Recognition of an ASCH domain-containing protein by a nanobody

A surface that mixes carboxylates, exposed backbone and nonpolar side chains poses a double problem: a binder must cover the oily parts while replacing the hydrogen bonds that the polar parts make with water. The site considered here, on an ASCH domain-containing protein from Actinomycetes, is such a surface, and the binder is a nanobody of 121 residues. Every structure and binding outcome described here is computed, not measured.

Target sequence: MSTATTPSPVRQLTPLSELRVLSVKQPWAWQIFHDGKDIENRLLPIGNYRGPVAIFAPAHPDVAALRQLPSSIRRERRFEVGAVIGVANLVDSHDASWCGADEYGNALRMCSPWALRGQQHLVLTDPIALREPVEARGRRGLWRVGPGLLGRILEQLG

Starting nanobody: QVQLQESGGGLVQPGGSLRLSCAASGFTFSSYVMSWVRQAPGEGREWVSSISFVGGYIYYADSVKGRFTIARDNVKNTLYLLMDSLKSDDTAVYYCARPERVPIGGFIFYWGQGTQVTVSS

Structure prediction before any mutation:
Amino acid sequence: MSTATTPSPVRQLTPLSELRVLSVKQPWAWQIFHDGKDIENRLLPIGNYRGPVAIFAPAHPDVAALRQLPSSIRRERRFEVGAVIGVANLVDSHDASWCGADEYGNALRMCSPWALRGQQHLVLTDPIALREPVEARGRRGLWRVGPGLLGRILEQLG
Amino acid sequence: QVQLQESGGGLVQPGGSLRLSCAASGFTFSSYVMSWVRQAPGEGREWVSSISFVGGYIYYADSVKGRFTIARDNVKNTLYLLMDSLKSDDTAVYYCARPERVPIGGFIFYWGQGTQVTVSS
């Protein structure tokens, strides 16, 4: 396996005032912040936005995924719904034709253990769980946060 | 520094079982996805299985589903691969690996030294 590559100089970062909201069903939303989930899978491309995203957990969870969690996690964990539970950075979006390559361009495997074949891979970094969930109404896709919700989220980020 | 040390390999007959272990040190084990990757003679490396930080998500390559079980013990900083119903195709050096995404796209693995598994009658 090749050695780690040196990161490129930072591209211009999107400011938190441009925060978007991304809906992710529980327990997948919790797993972004607590279980190392670094890929959100989508059937369709999500457009060109890159930058901070709030992760909103809608009211209706993925029941099959909940049932597959280890019982110790299920028993000791309440999964917040109808709320923003954290913030991360959306740094890339690609399909399988562009992921899993080494520094020489050789395909190795999917870009992450969380990635699914045949889907768009939304790459998330630097997750920060909020101390308290922030109640919100969800929308589909990737939407702009309103000033009230933005303020409540920023207050917890310090 | 990251250290990964595999053990538990050996010679086994088809249909047999082995348990591989990987001792991890030099990093906060419970904060990383861990993987098993194998390399058969004359072939490239093939991903086998991965397990999330606390085991909330586990998945397997199709070639090993139903026969292999990945597990982790975050108290002992140890990764396991339980291999049942072994076949000659499973003959390979098995590596404990820590995948890590790099900012410019793609990812790298930190690898252990590997442990040889040979399935032969």

Numbering is sequential along each chain and follows no antibody scheme. All changes are in the nanobody, and each variant is compared with its parent, the best design up to that point.

1. F53->W alters a CDR2 residue that lies against target D35 and G36 and hydrogen-bonds to D35 through its backbone. The variant is predicted to bind more tightly and becomes the parent. W53 keeps a backbone bond to D35 and also reaches target H34, so the larger ring probably helps by covering more surface.

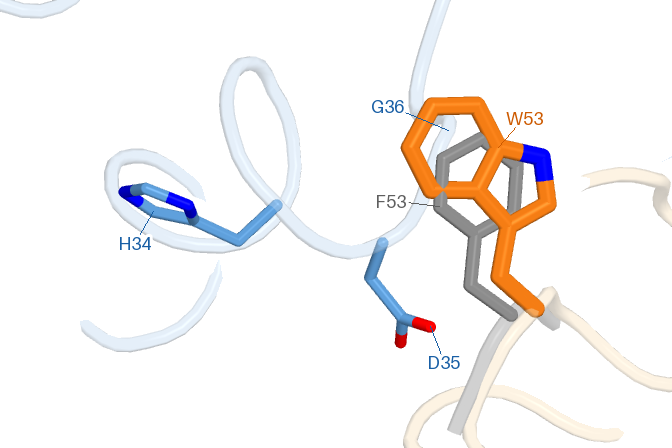
F53->W beside target H34, D35 and G36, with the old side chain gray, the new one orange and target residues blue. Each close-up shows one of several predicted models, with close polar atoms joined by dashes; a bond that most other predictions lack is treated as absent in the text.

2. V33->I changes a CDR1 residue touching target P113, and Y59->F a CDR2 residue with no steady contact. Predicted affinity improves, and both changes are kept. I33 and F59 each meet target P113 and W114, which suggests better nonpolar coverage of these two rings, although the credit cannot be divided.

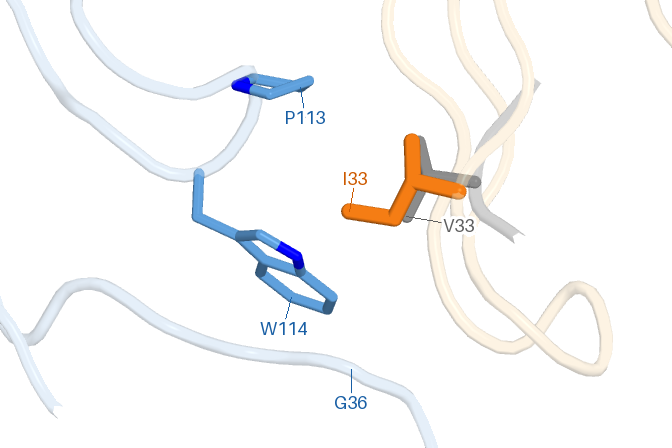
V33->I with target G36, P113 and W114.

3. In CDR3, G105->R replaces a glycine with no lasting contact, and F109->D a ring resting on target L108. Relative to the parent, modelled binding improves, and the pair is carried forward. R105 hydrogen-bonds to the backbone of target A101, while D109 has no regular partner. The nanobody shifts: its R101 loses contacts, including a salt bridge to target D38, while its V102 reaches target T125 and its P103 meets target D38 and I39. The benefit may lie in this reseating of the loop.

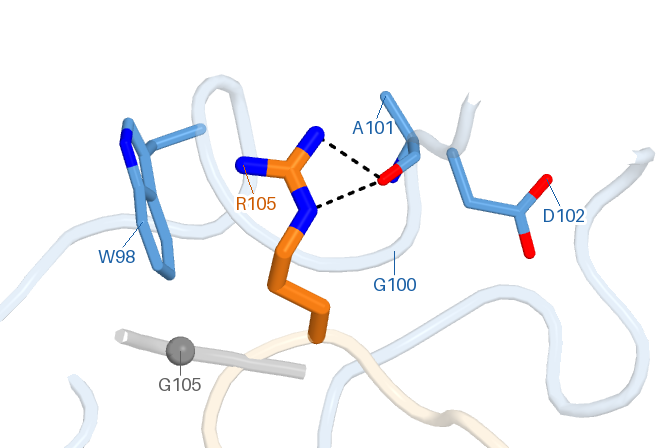
G105->R with target W98, G100, A101 and D102, the old binder laid onto the new pose.

4. F59->Y adds a hydroxyl to the ring against target P113 and W114, and P103->G removes a proline nestled among target D38, I39, C111, S112 and V123. In silico this looks like a large downgrade, and the parent stays. No reliable pose emerges. Glycine plausibly costs both packing and loop rigidity, though the hydroxyl may contribute.

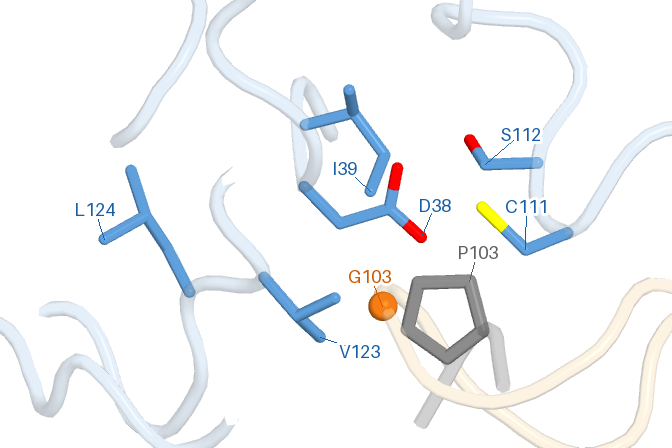
P103->G with target D38, I39, C111, S112 and V123.

5. F27->I changes a CDR1 residue with no steady contact, and W53->K replaces the indole over target H34, D35 and G36. The prediction is a heavy loss for binding, and neither is kept. I27 finds no partner, and K53 retains the backbone bonds to D35 but loses H34. A positive charge near that aspartate seems a poor substitute for a broad ring, although I27 could also disturb CDR1.

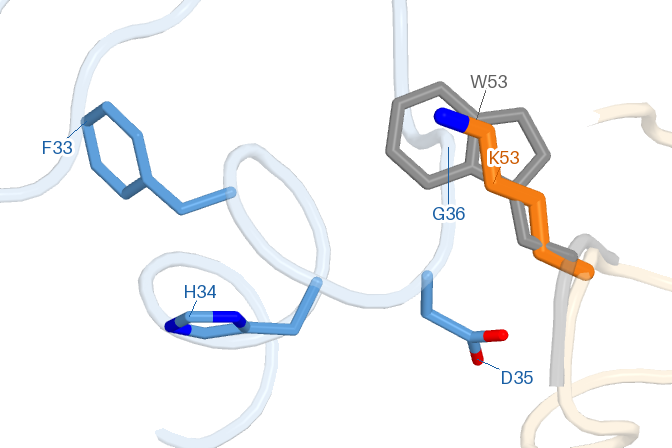
W53->K with target F33, H34, D35 and G36.

6. W53->L replaces the same indole, and R105->N the arginine bonded to the backbone of target A101. The modelled complex is far weaker than the parent's, so the variant is dropped. L53 loses target H34, N105 bonds to target H94, and the pose moves, drawing binder V102 and P103 away from target T125, D38 and I39. Leucine, like lysine, may cover too little, but the CDR3 rearrangement could matter as much.

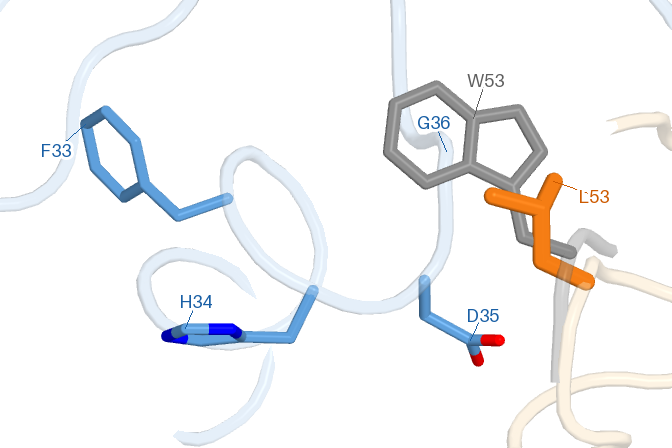
W53->L with target F33, H34, D35 and G36.

7. I33->F enlarges a residue touching target W114, and F107->R replaces a CDR3 ring lying against target D102. Computed affinity declines sharply, and the parent stands. F33 reaches target G36, P113 and W114, but binder F59 loses W114 and binder P103 loses target C111. R107 only grazes D102, despite their opposite charges. The bulk at position 33 may displace its neighbors.

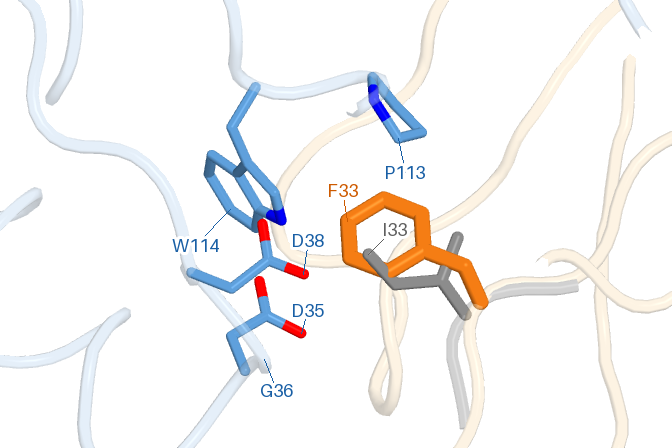
I33->F with target G36, P113 and W114.

8. V54->N alters a valine that touches target D35 and bonds to it through the backbone, and V102->N one that touches target T125. Predicted binding deteriorates greatly, and both are discarded. There is no trustworthy pose to inspect, but amides are costlier to strip of water than valines and may find no compensating partners here.

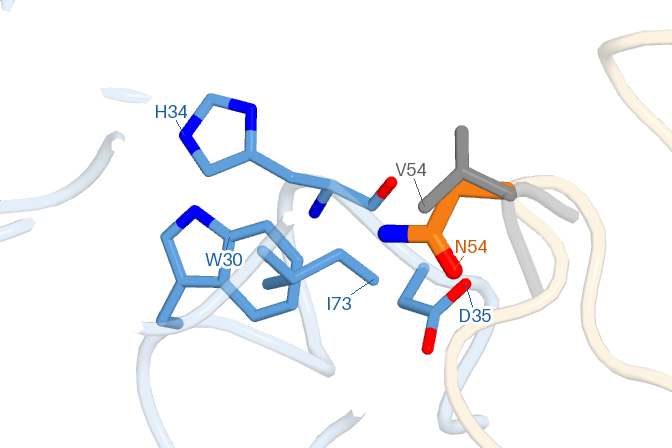
V54->N laid onto the parent's pose, with target W30, H34, D35 and I73.

9. S52->Y replaces a serine that hydrogen-bonds to target D35 and touches W114, and I108->R an isoleucine against target A107 and L108. By computation this is a severe downgrade, and it is not retained. The nanobody cannot be placed with confidence. Tyrosine may be too large for the serine's niche, and arginine brings charge to a nonpolar contact.

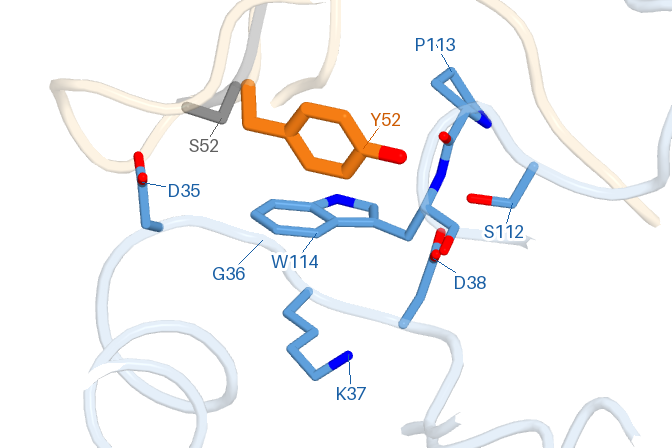
S52->Y laid onto the parent's pose, with target D35, P113 and W114.

10. G55->L adds a side chain where glycine skims target D35, P70 and I73, and F59->Y modifies the ring on target P113 and W114. Together they are a major predicted loss for binding, leaving the parent in place. Without a dependable pose, the cause is uncertain: leucine may crowd or strain the CDR2 turn, or the hydroxyl may be unwelcome.

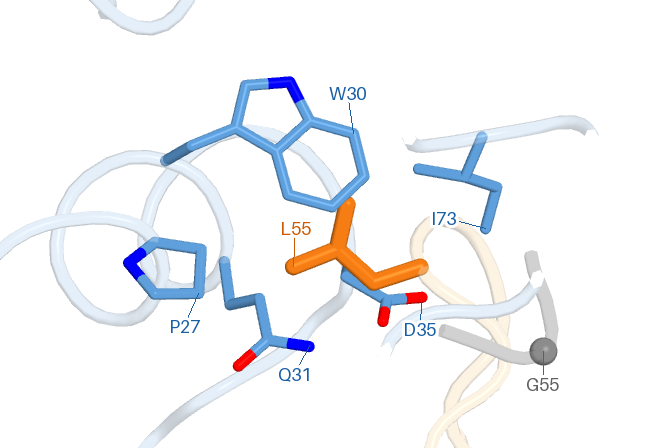
G55->L laid onto the parent's pose, with target W30, Q31, D35 and I73.

11. Y57->V removes a ring lying against target W28 and W114, and I104->L reshapes a side chain touching target W98. The variant is expected to bind less tightly than the parent and is set aside. V57 keeps W114 but loses W28 and a backbone bond to target D35. In a shifted pose, L104 meets target D92, with which binder R105 forms a salt bridge. That ion pair apparently does not repay the lost contacts.

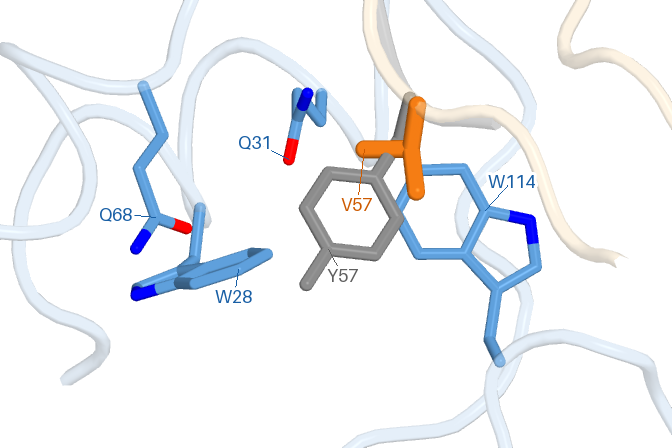
Y57->V with target W28, Q31, Q68 and W114.

12. S50->F enlarges a serine touching target P113, and F107->N replaces the ring beside target D102. Predicted affinity falls steeply, and the parent is retained. F50 still touches P113, but binder F59 loses both that proline and target W114, and N107 has no stable contact. The new ring probably crowds out F59, though removing F107 may add to the cost.

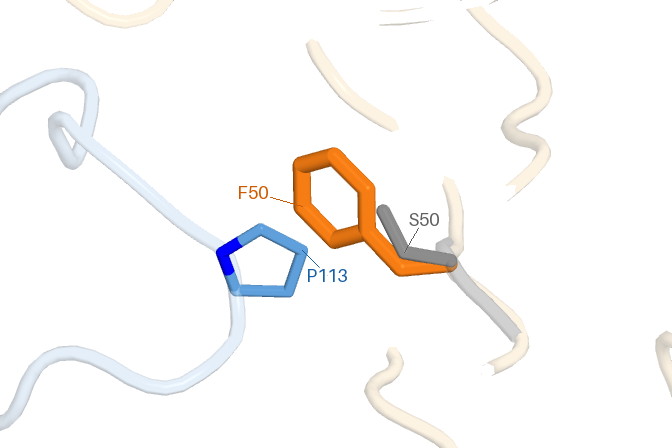
S50->F with target P113.

13. V102->A shortens the residue on target T125, and G106->H replaces a glycine that brushes target N106, A107, L108, M110 and C111. Against the parent, computed binding deteriorates markedly, and neither change survives. The pose shifts, with A102 bonding through its backbone to target D38 and H106 making only glancing contacts. Binder P103 loses target D38, I39 and C111, and its unseating is a likely cause.

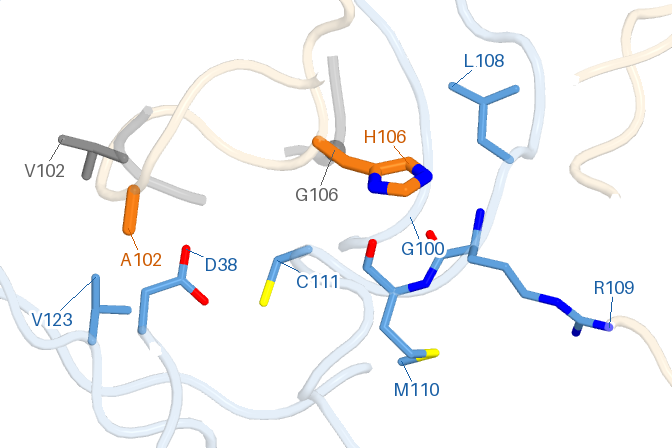
G106->H and V102->A with target D38, L108, M110, C111 and V123.

14. I58->T changes a CDR2 residue with no steady contact, and I104->T the CDR3 residue on target W98. In silico this looks like an upgrade, and it becomes the parent. T58 has no partner either, and T104 only lightly meets target H94, W98, C99 and C111. Binder G106, however, gains a backbone-to-backbone hydrogen bond with target L108. The smaller residue at 104 may let the loop settle, but the threonines' own contacts do not explain the result.

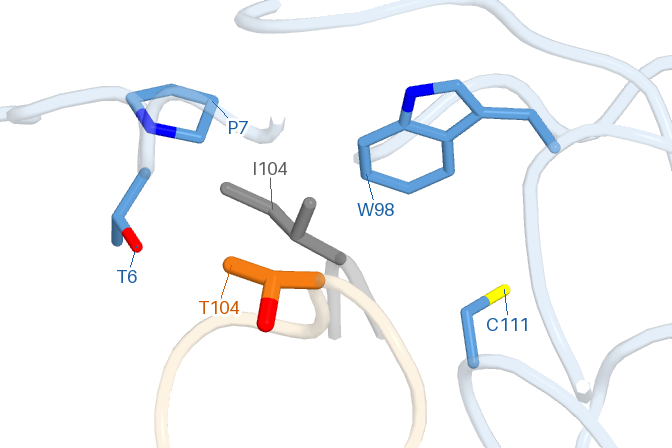
I104->T with target T6, P7, W98 and C111.

15. G56->H replaces a glycine whose backbone bonds to target D35, and P103->V the proline among target D38, I39, C111, S112 and V123. The modelled result is a large loss for binding, and the parent stays. In an altered pose, H56 touches target L69 and I73 but lacks the D35 bond, and V103 holds no steady contact. Both original residues have unusual backbone preferences, which their loops may need.

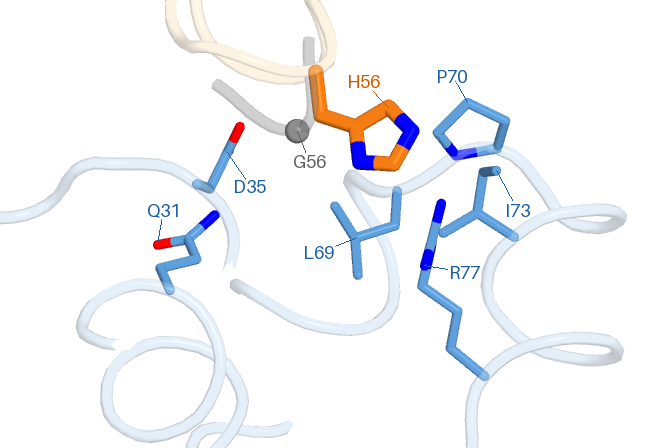
G56->H with target Q31, D35, L69 and I73.

16. I33->L alters a residue now in light contact with target G36, D38, P113 and W114, and F59->Y the ring against the last two. The complex is predicted to be much less tight, and the variant is rejected. L33 touches P113, while Y59 scarcely reaches it and loses W114. The pose moves, and binder G106 loses its bond to target L108. Either the altered branching or the hydroxyl could spoil the nonpolar fit.

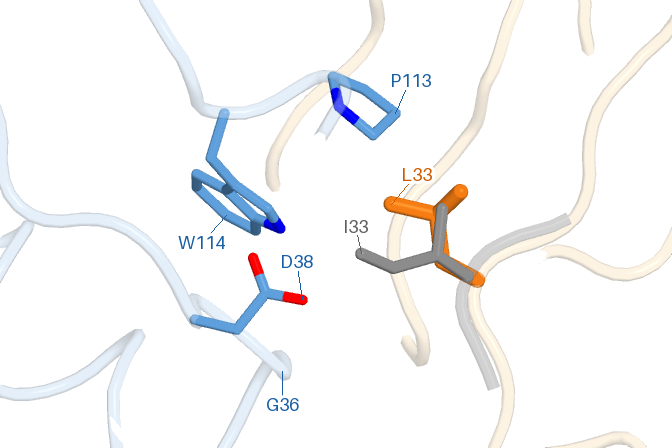
I33->L with target G36, D38, P113 and W114.

The best design is variant 14, which carries V33->I, F53->W, I58->T, Y59->F, I104->T, G105->R and F109->D. It is predicted to bind far better than the starting nanobody, and its interface is modelled with confidence.

Final nanobody: QVQLQESGGGLVQPGGSLRLSCAASGFTFSSYIMSWVRQAPGEGREWVSSISWVGGYTFYADSVKGRFTIARDNVKNTLYLLMDSLKSDDTAVYYCARPERVPTRGFIDYWGQGTQVTVSS

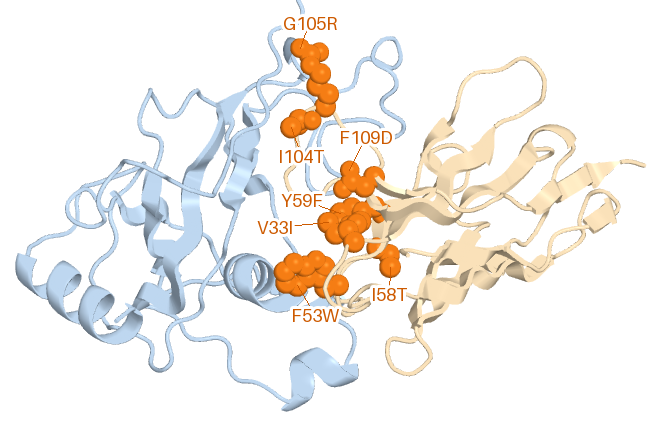
The final complex, with the target pale blue, the binder pale orange and side chains that differ from the start as orange spheres.

The predictions favor a binder whose CDR2 surrounds target D35 with hydrogen bonds, from the S52 side chain and the backbone of residues 53, 54 and 56. Aromatic rings flank this center: binder W53 over target H34 to G36, Y57 against target W28 and W114, and F59 against target P113 and W114. Only W53 is tested as a lone change, so the other preferences are inferred from pairs.

In CDR3, the predictions favor valine at 102 beside target T125, proline at 103 against target I39 and V123, and threonine at 104. Arginine at 105 lies along target W98, glycine at 106 pairs with the backbone of target A107 and L108, and nonpolar residues at binder positions 107 and 108 cover the same target loop.

They disfavor added bulk at binder positions 50, 52, 55, 56 and 106, phenylalanine or leucine in place of I33, and a return to tyrosine at 59. Charge pairing alone is a poor guide: the salt bridge from binder R101 to target D38 disappears in an improved variant and returns in several that are predicted to bind worse. Close fit and backbone hydrogen bonds appear to matter more at this site.